Interviewer: The target is a Rho guanine nucleotide exchange factor 17-like protein from Amniota, possibly just one domain: MVAVGGKLWCGCQNRIVILKTSTLLQEHTFLVGQDSHRSVTCLVTSSVGIWVTLQGSAQVRLYHPASYDQLAEVDVTPPVHKMLA

The starting binder is a nanobody: DVQLVESGGGLVQPGGSLRLSCAASESISNRYYFAWYRQGPGEQRELVAVIGTKGTAGYADSVKGRFTISRDNAKNMVYLLMSNLRPEDTAVYYCNRNSGPPWGQGTQVTVSS

Predicted starting complex, target first:
């Protein structure tokens, strides 16, 4: 879990649960990806937002720290430009 | 397969403004995320701004309040409006869809008195 802007970001299965740090009450929740069998594995803060990984997924997702909207989805699979040979 | 071409860079004085443009070779849809990156001399490429499919934007702390990313899907364009520019903003700026290769040639922004 990570603390961002008075909120606590907690991974639970394929879901993020947002708690207010002052009360510890759940304020919001949202799903990450489409597969309920893939659990959140890492949460990493950055100046732009929070990066979230799922178990066994090659995609890393970026979320806005206040609106919780998805801002990016990055495939960490190696580039394929030279793989055609 | 979508090619992105950056333009609009140049030499500007501190406190000045520039608008960078990113032209897509194919129709951009509301399902794609776009980002601006920059790479200064001797530095690693860093994420500057992102815009999601709903138009929500995110910014690095170093540019927050000064830069604005936007998209115009009808014109197949992504923009970066840069205001109150500082010498530290000097870099080659890249527009990218997938946050990885291939990278375009970029557009040079130089902020110098």
């Amino acid at each position: 879990m990570v603390a961002v802007g008075g909120k606590l970001w907690c991974g639970c299965q394929n879901r993020i649960v947002i708690l207010k740090t002052s009360t510890l009450l759940q304020e919001h929740t949202f799903l990450v990806g489409q597969d309920s069998h893939r659990s959140v594995t890492c949460l990493v803060t950055s100046s732009v937002g929070i990066w979230v990984t799922l178990q066994g997924s090659a995609q890393v997702r970026l979320y806005h720290p206040a609106s919780y909207d998805q801002l990016a989805e990055v495939d960490v699979t190696p580039p394929v430009h030279k793989m055609l040979a | 397969d979508v090619q992105l071409v950056e333009s609009g860079g140049g030499l500007v004085q501190p406190g000045g403004s520039l608008r960078l443009s990113c032209a897509a070779s194919e129709s951009i849809s509301n399902r794609y995320y776009f980002a601006w990156y920059r790479q200064g001399p001797g530095e690693q490429r860093e994420l500057v701004a992102v815009i999601g499919t709903k138009g929500t934007a995110g910014y690095a702390d170093s540019v927050k309040g000064r830069f604005t990313i936007s998209r115009d899907n009808a014109k197949n364009m992504v923009y970066l409006l840069m205001s109150n520019l500082r010498p530290e903003d000097t870099a080659v700026y890249y527009c990218n869809r997938n946050s990885g290769p291939p990278w375009g040639q970029g557009t040079q922004v130089t902020v110098s008195s």

How does it sit?

Designer: These structures and binding effects are model predictions, so experiments might disagree. Numbering runs sequentially along each chain. The nanobody's Tyr33 in CDR1, and Val50 and Thr56 in CDR2, gather around the target's strand residue Leu71. Framework residues Leu47 and Asp61 meet the target loop at Ser47 and Val48, while Ser99 in CDR3 rests on target Val74.

Interviewer: Tyr33 hydrogen-bonds to target Gln70 and lies against Gln70, Leu71 and Ala72. Thr56 contacts target His64, Asp69 and Leu71, hydrogen-bonding to Asp69. Tell me whether glutamate in place of Tyr33, with serine in place of Thr56, affects binding.

Designer: It seems to: predicted binding improves, making this mutant the incumbent. Glu33 keeps the Gln70 bond. Ser56 leaves Leu71 but adds a hydrogen bond to target Ser67, and the binder's Lys54 reaches Asp69. The extra polar contacts may help, though neither substitution can take sole credit.

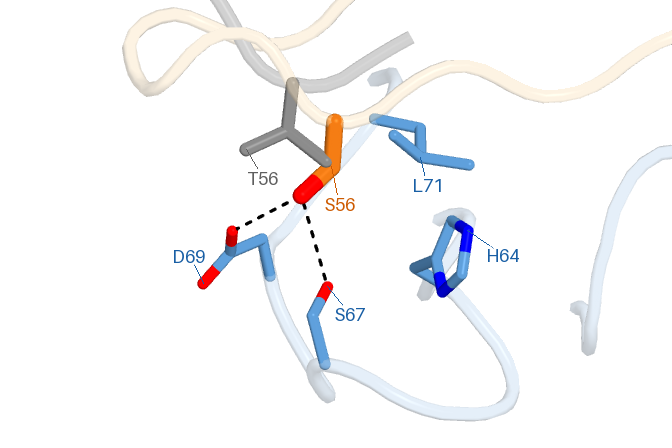
Serine in place of Thr56 near target His64, Ser67, Asp69 and Leu71, with the old side chain gray, the new orange and the target blue. These views use one predicted model apiece and draw its polar contacts as dashes; a bond that most other predictions lack is treated as absent in the text.

Interviewer: Ser56 now bonds to target Ser67 and Asp69. Is glycine in its place worth pursuing?

Designer: No, predicted binding is far worse, with no reliable pose. Glycine lacks the hydroxyl that probably secures this loop.

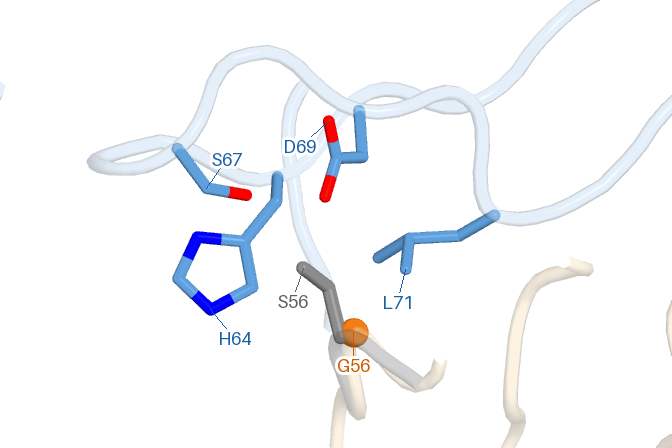
Glycine in place of Ser56, with target His64, Ser67, Asp69 and Leu71.

Interviewer: Pro101 in CDR3 makes no lasting target contact. With serine in its place, should we expect improvement?

Designer: Yes, improvement is expected, and Ser101 joins the incumbent. It makes no lasting contact either, so contacts don't explain the gain.

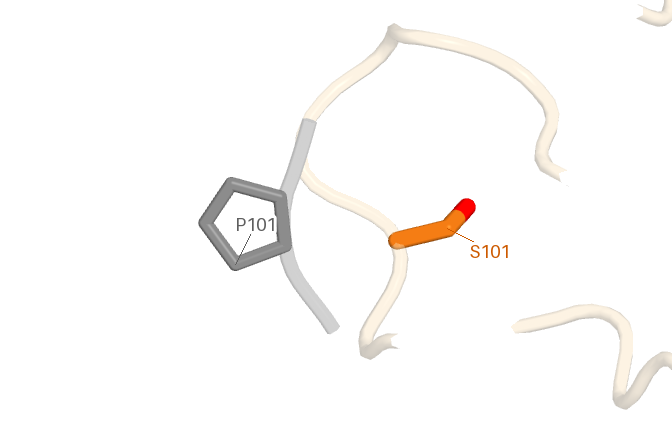
Serine in place of Pro101, with no target residue close enough to show.

Interviewer: In CDR2, Gly58 grazes target Val48 and Leu71, and Tyr59 grazes target Ser47 and Val48. Does alanine in place of Gly58, with serine in place of Tyr59, affect binding?

Designer: It doesn't appear to in the predictions, so the incumbent stays. Ala58 settles against Val48 without evident benefit, and Ser59 remains peripheral.

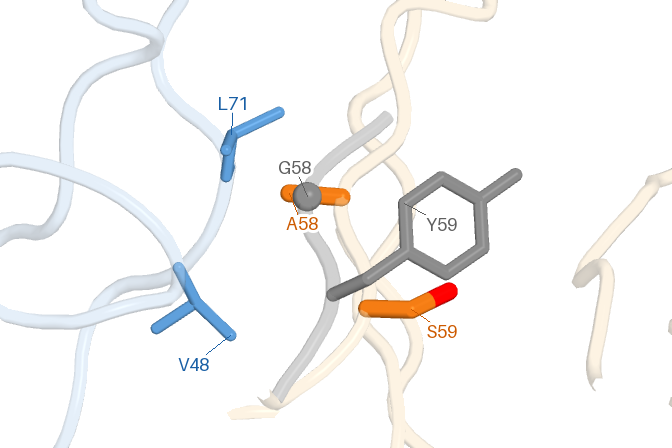
Alanine in place of Gly58 and serine in place of Tyr59, with target Val48 and Leu71.

Interviewer: At those same lightly touching positions, is asparagine in place of Gly58, with proline in place of Tyr59, worth pursuing?

Designer: No, it is modelled to bind far worse, without a dependable placement. Asparagine might crowd the interface, or proline distort the backbone.

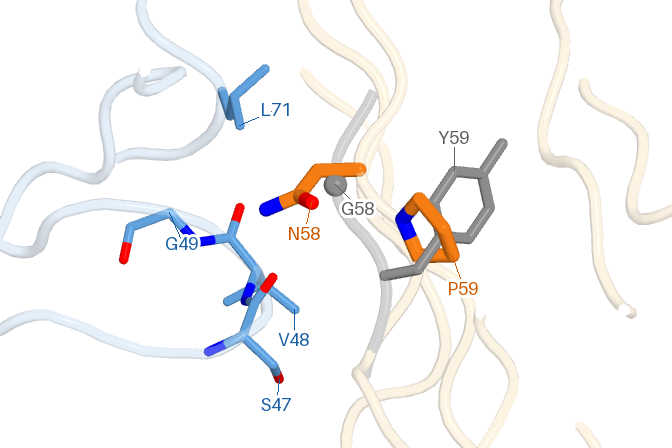
Asparagine in place of Gly58 and proline in place of Tyr59, with target Ser47, Val48, Gly49 and Leu71.

Interviewer: Ser99 now only brushes target Glu73. Should tyrosine in its place improve things?

Designer: No, expect a steep decline. The pose becomes uncertain, perhaps because the ring doesn't fit beside the target strand.

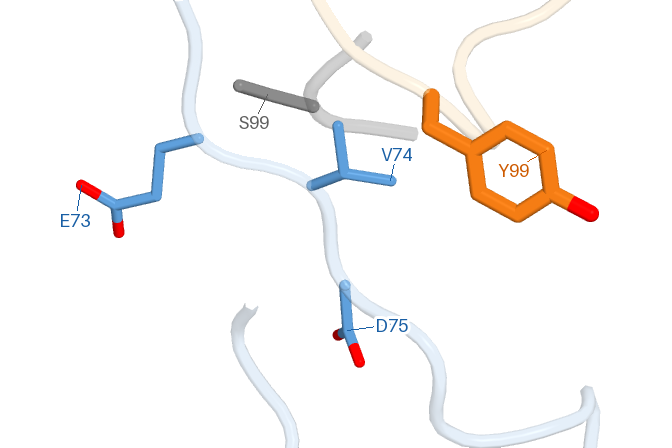
Tyrosine in place of Ser99, with target Glu73, Val74 and Asp75.

Interviewer: Tell me whether serine in place of Tyr59 alone, at the fringe of target Ser47 and Val48, affects binding.

Designer: It seems to: predicted binding weakens. The faint contacts persist, so they offer no explanation. The ring may support the nanobody itself.

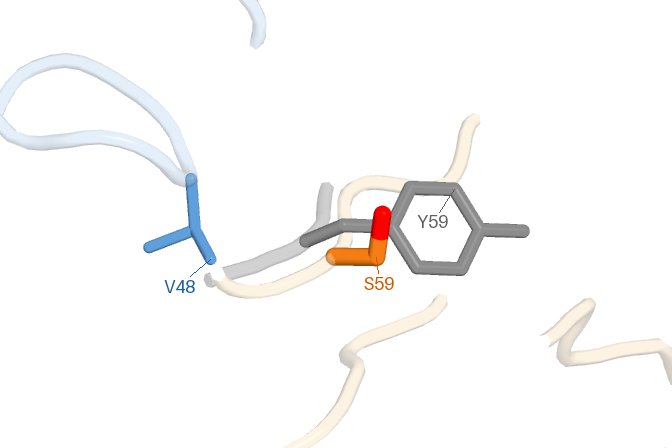
Serine in place of Tyr59, with target Val48.

Interviewer: Gly52 in CDR2 skims target Gln70 and Leu71. Is asparagine in its place worth pursuing?

Designer: No, computed binding is far worse, and no convincing pose emerges. There is probably little room here.

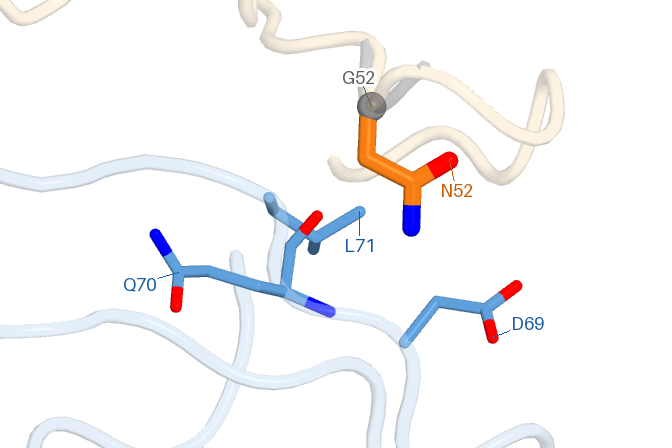
Asparagine in place of Gly52, with target Asp69, Gln70 and Leu71.

Interviewer: Val50 nestles against target Leu62 and Leu71, while Ser99 brushes target Glu73. Should we expect improvement from glutamate in place of Val50 and alanine in place of Ser99?

Designer: No, expect a large decline, with no trustworthy pose. Burying a charge against two leucines is the likely cost, though alanine could contribute.

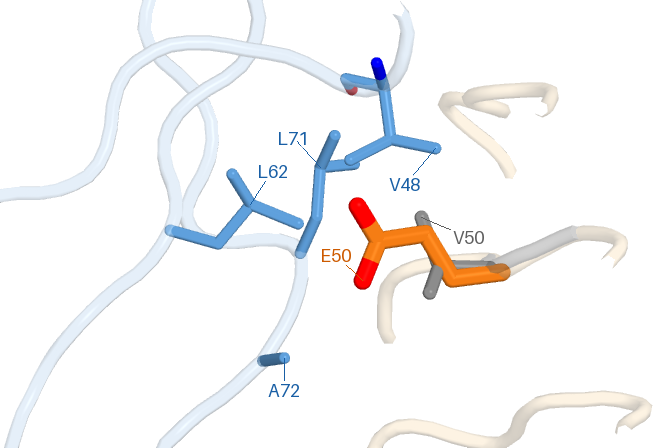
Glutamate in place of Val50, with target Val48, Leu62, Leu71 and Ala72.

Interviewer: Glu33 bonds to target Gln70, and Ala57 in CDR2 makes a backbone hydrogen bond to target His64. Does tyrosine in place of Glu33, with asparagine in place of Ala57, affect binding?

Designer: It seems to: predicted binding weakens sharply and the placement becomes unclear. Tyrosine fits in the starting design, so asparagine may be disturbing the loop, but neither is isolated.

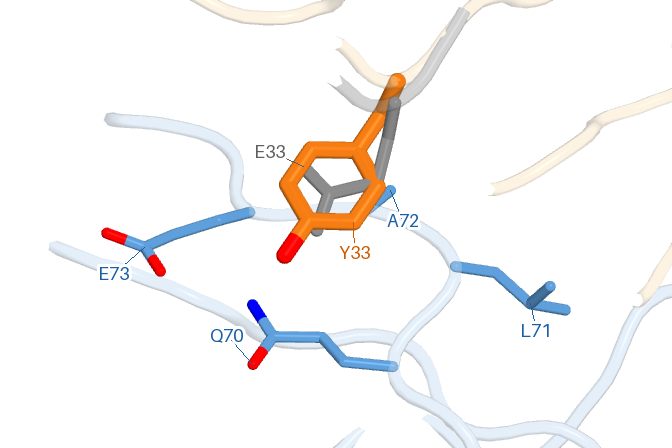
Tyrosine in place of Glu33, with target Gln70, Leu71, Ala72 and Glu73.

Interviewer: Ile51 in CDR2 scarcely meets target Leu71. Is valine in its place worth pursuing?

Designer: No, it is predicted to bind far worse, with no settled pose. So light a contact hardly explains that; isoleucine may brace CDR2 from within.

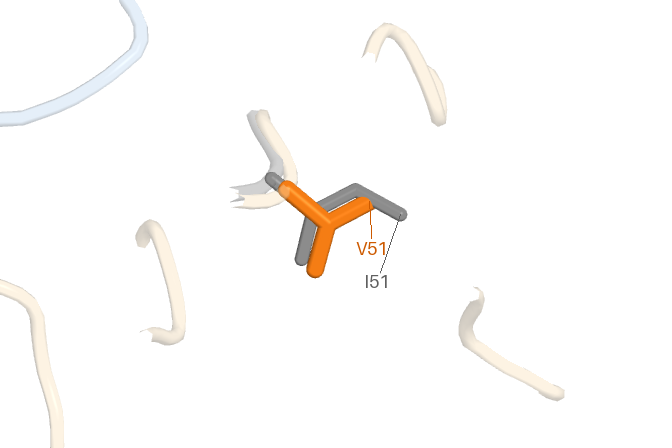
Valine in place of Ile51, with no target residue close enough to show.

Interviewer: Glu33 holds target Gln70, and Tyr59 borders target Ser47 and Val48. Should isoleucine in place of Glu33, with leucine in place of Tyr59, improve the binder?

Designer: No, expect a large drop and no reliable pose. Isoleucine's side chain cannot hydrogen-bond to Gln70, but losing Tyr59 could also matter.

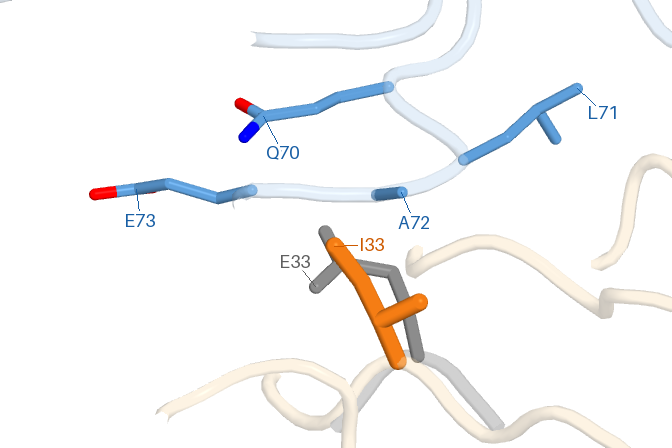
Isoleucine in place of Glu33, with target Gln70, Leu71, Ala72 and Glu73.

Interviewer: Ser56 sits against target His64 and bonds to Ser67 and Asp69. Tell me whether threonine in its place affects binding.

Designer: It seems to: modelled binding weakens greatly, leaving no clear pose. The added methyl may hinder serine's bonding arrangement. Threonine does fit the starting design, so context probably matters.

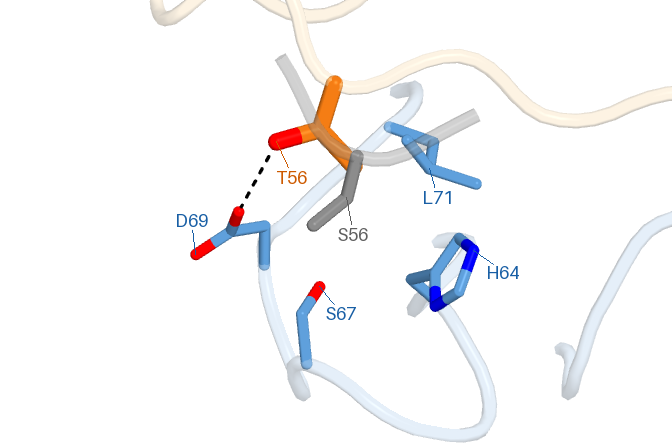
Threonine in place of Ser56, with target His64, Ser67, Asp69 and Leu71.

Interviewer: Glu33 and Gly52 both adjoin target Gln70 and Leu71. Is tyrosine in place of Glu33, with serine in place of Gly52, worth pursuing?

Designer: No, predicted binding is worse. Tyr33 keeps the Gln70 bond and Ser52 presses on Leu71, but Lys54 loses target Asp69, and Ser56 loses target His64 and Ser67. The added bulk may displace CDR2.

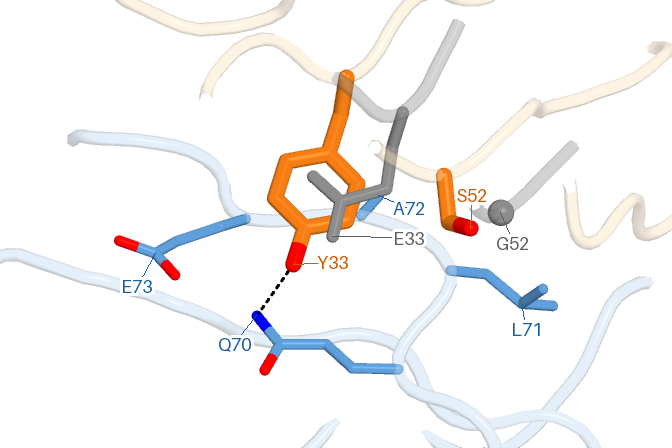
Tyrosine in place of Glu33 and serine in place of Gly52, with target Gln70, Leu71, Ala72 and Glu73.

Interviewer: Gly100 in CDR3 has no persistent target contact. With arginine in its place, should we expect improvement?

Designer: Yes, improvement is expected, and this becomes the incumbent. Arg100 has no persistent contact either, but the binder's Asn98 trades target Val74 for Ala72 and Glu73, hydrogen-bonding to Glu73's backbone. The benefit may come from repositioning CDR3.

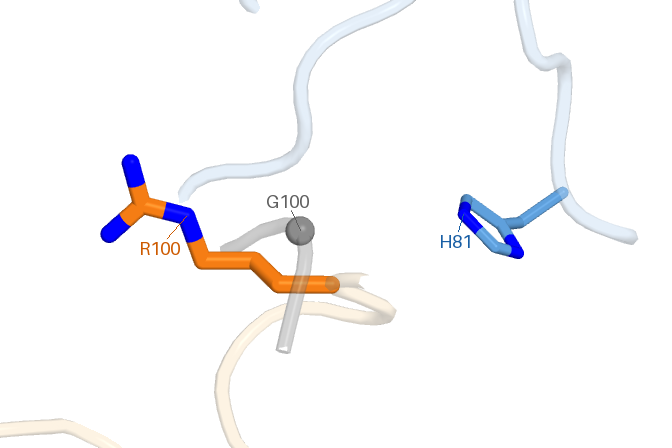
Arginine in place of Gly100, with target His81.

Interviewer: Gly58 still skims target Val48 and Leu71. Does alanine alone in its place affect binding?

Designer: It seems to: predicted binding falls sharply. Ala58 meets Val48, but Val50 loses target Leu62 and the binder's Lys64 loses packing against target Ser47. The methyl may act as a wedge. The earlier neutral mutant also had Ser59 and lacked Arg100, so the cost apparently depends on context.

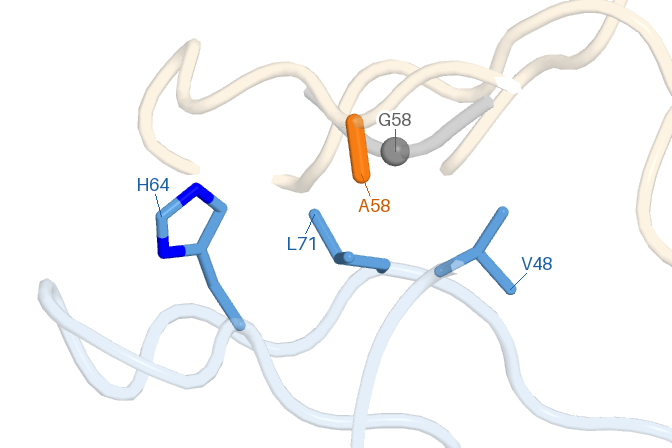
Alanine in place of Gly58, with target Val48, His64 and Leu71.

Interviewer: Glu33 bonds to target Gln70 and rests on Leu71 and Ala72. Is serine in its place worth pursuing?

Designer: No, computed binding is far worse. Ser33 bonds to Leu71's backbone instead, and Arg100 gains a salt bridge to target Asp75, but Val50 loses target Leu62 and Asn98 loses Ala72. Serine is probably too short to preserve the arrangement.

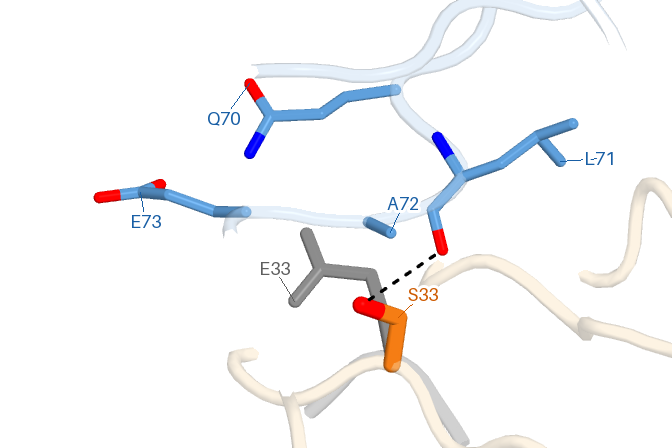
Serine in place of Glu33, with target Gln70, Leu71, Ala72 and Glu73.

Interviewer: Which design comes out best?

Designer: The one carrying Glu33, Ser56, Arg100 and Ser101: DVQLVESGGGLVQPGGSLRLSCAASESISNRYEFAWYRQGPGEQRELVAVIGTKGSAGYADSVKGRFTISRDNAKNMVYLLMSNLRPEDTAVYYCNRNSRSPWGQGTQVTVSS

It is predicted to bind far better than the start, with moderate confidence in the interface.

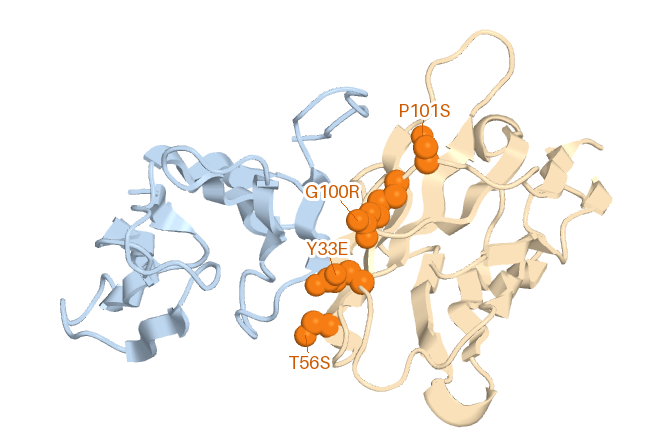
The final complex, with the target pale blue, the binder pale orange and the changed side chains as orange spheres.

Interviewer: What does this target want from a binder?

Designer: The predictions favor a hydrophobic center with polar edges. The binder's Val50 covers target Leu62 and Leu71, and its Leu47 covers Val48. Position 33 suits a polar side chain long enough to reach target Gln70, such as glutamate. Position 56 suits serine, bonding to target Ser67 and Asp69. Lys54, Ala57, Asp61 and Lys64 add contacts with the target's loops, while Asn98 holds its strand at Glu73, apparently helped by Arg100.

They also favor keeping Ser101, Ile51, Tyr59 and the glycines at 52 and 58, despite little direct contact. Avoid bulk at 52, 58 and 99, and probably charge at 50. A new contact seems to offer little when it costs established ones.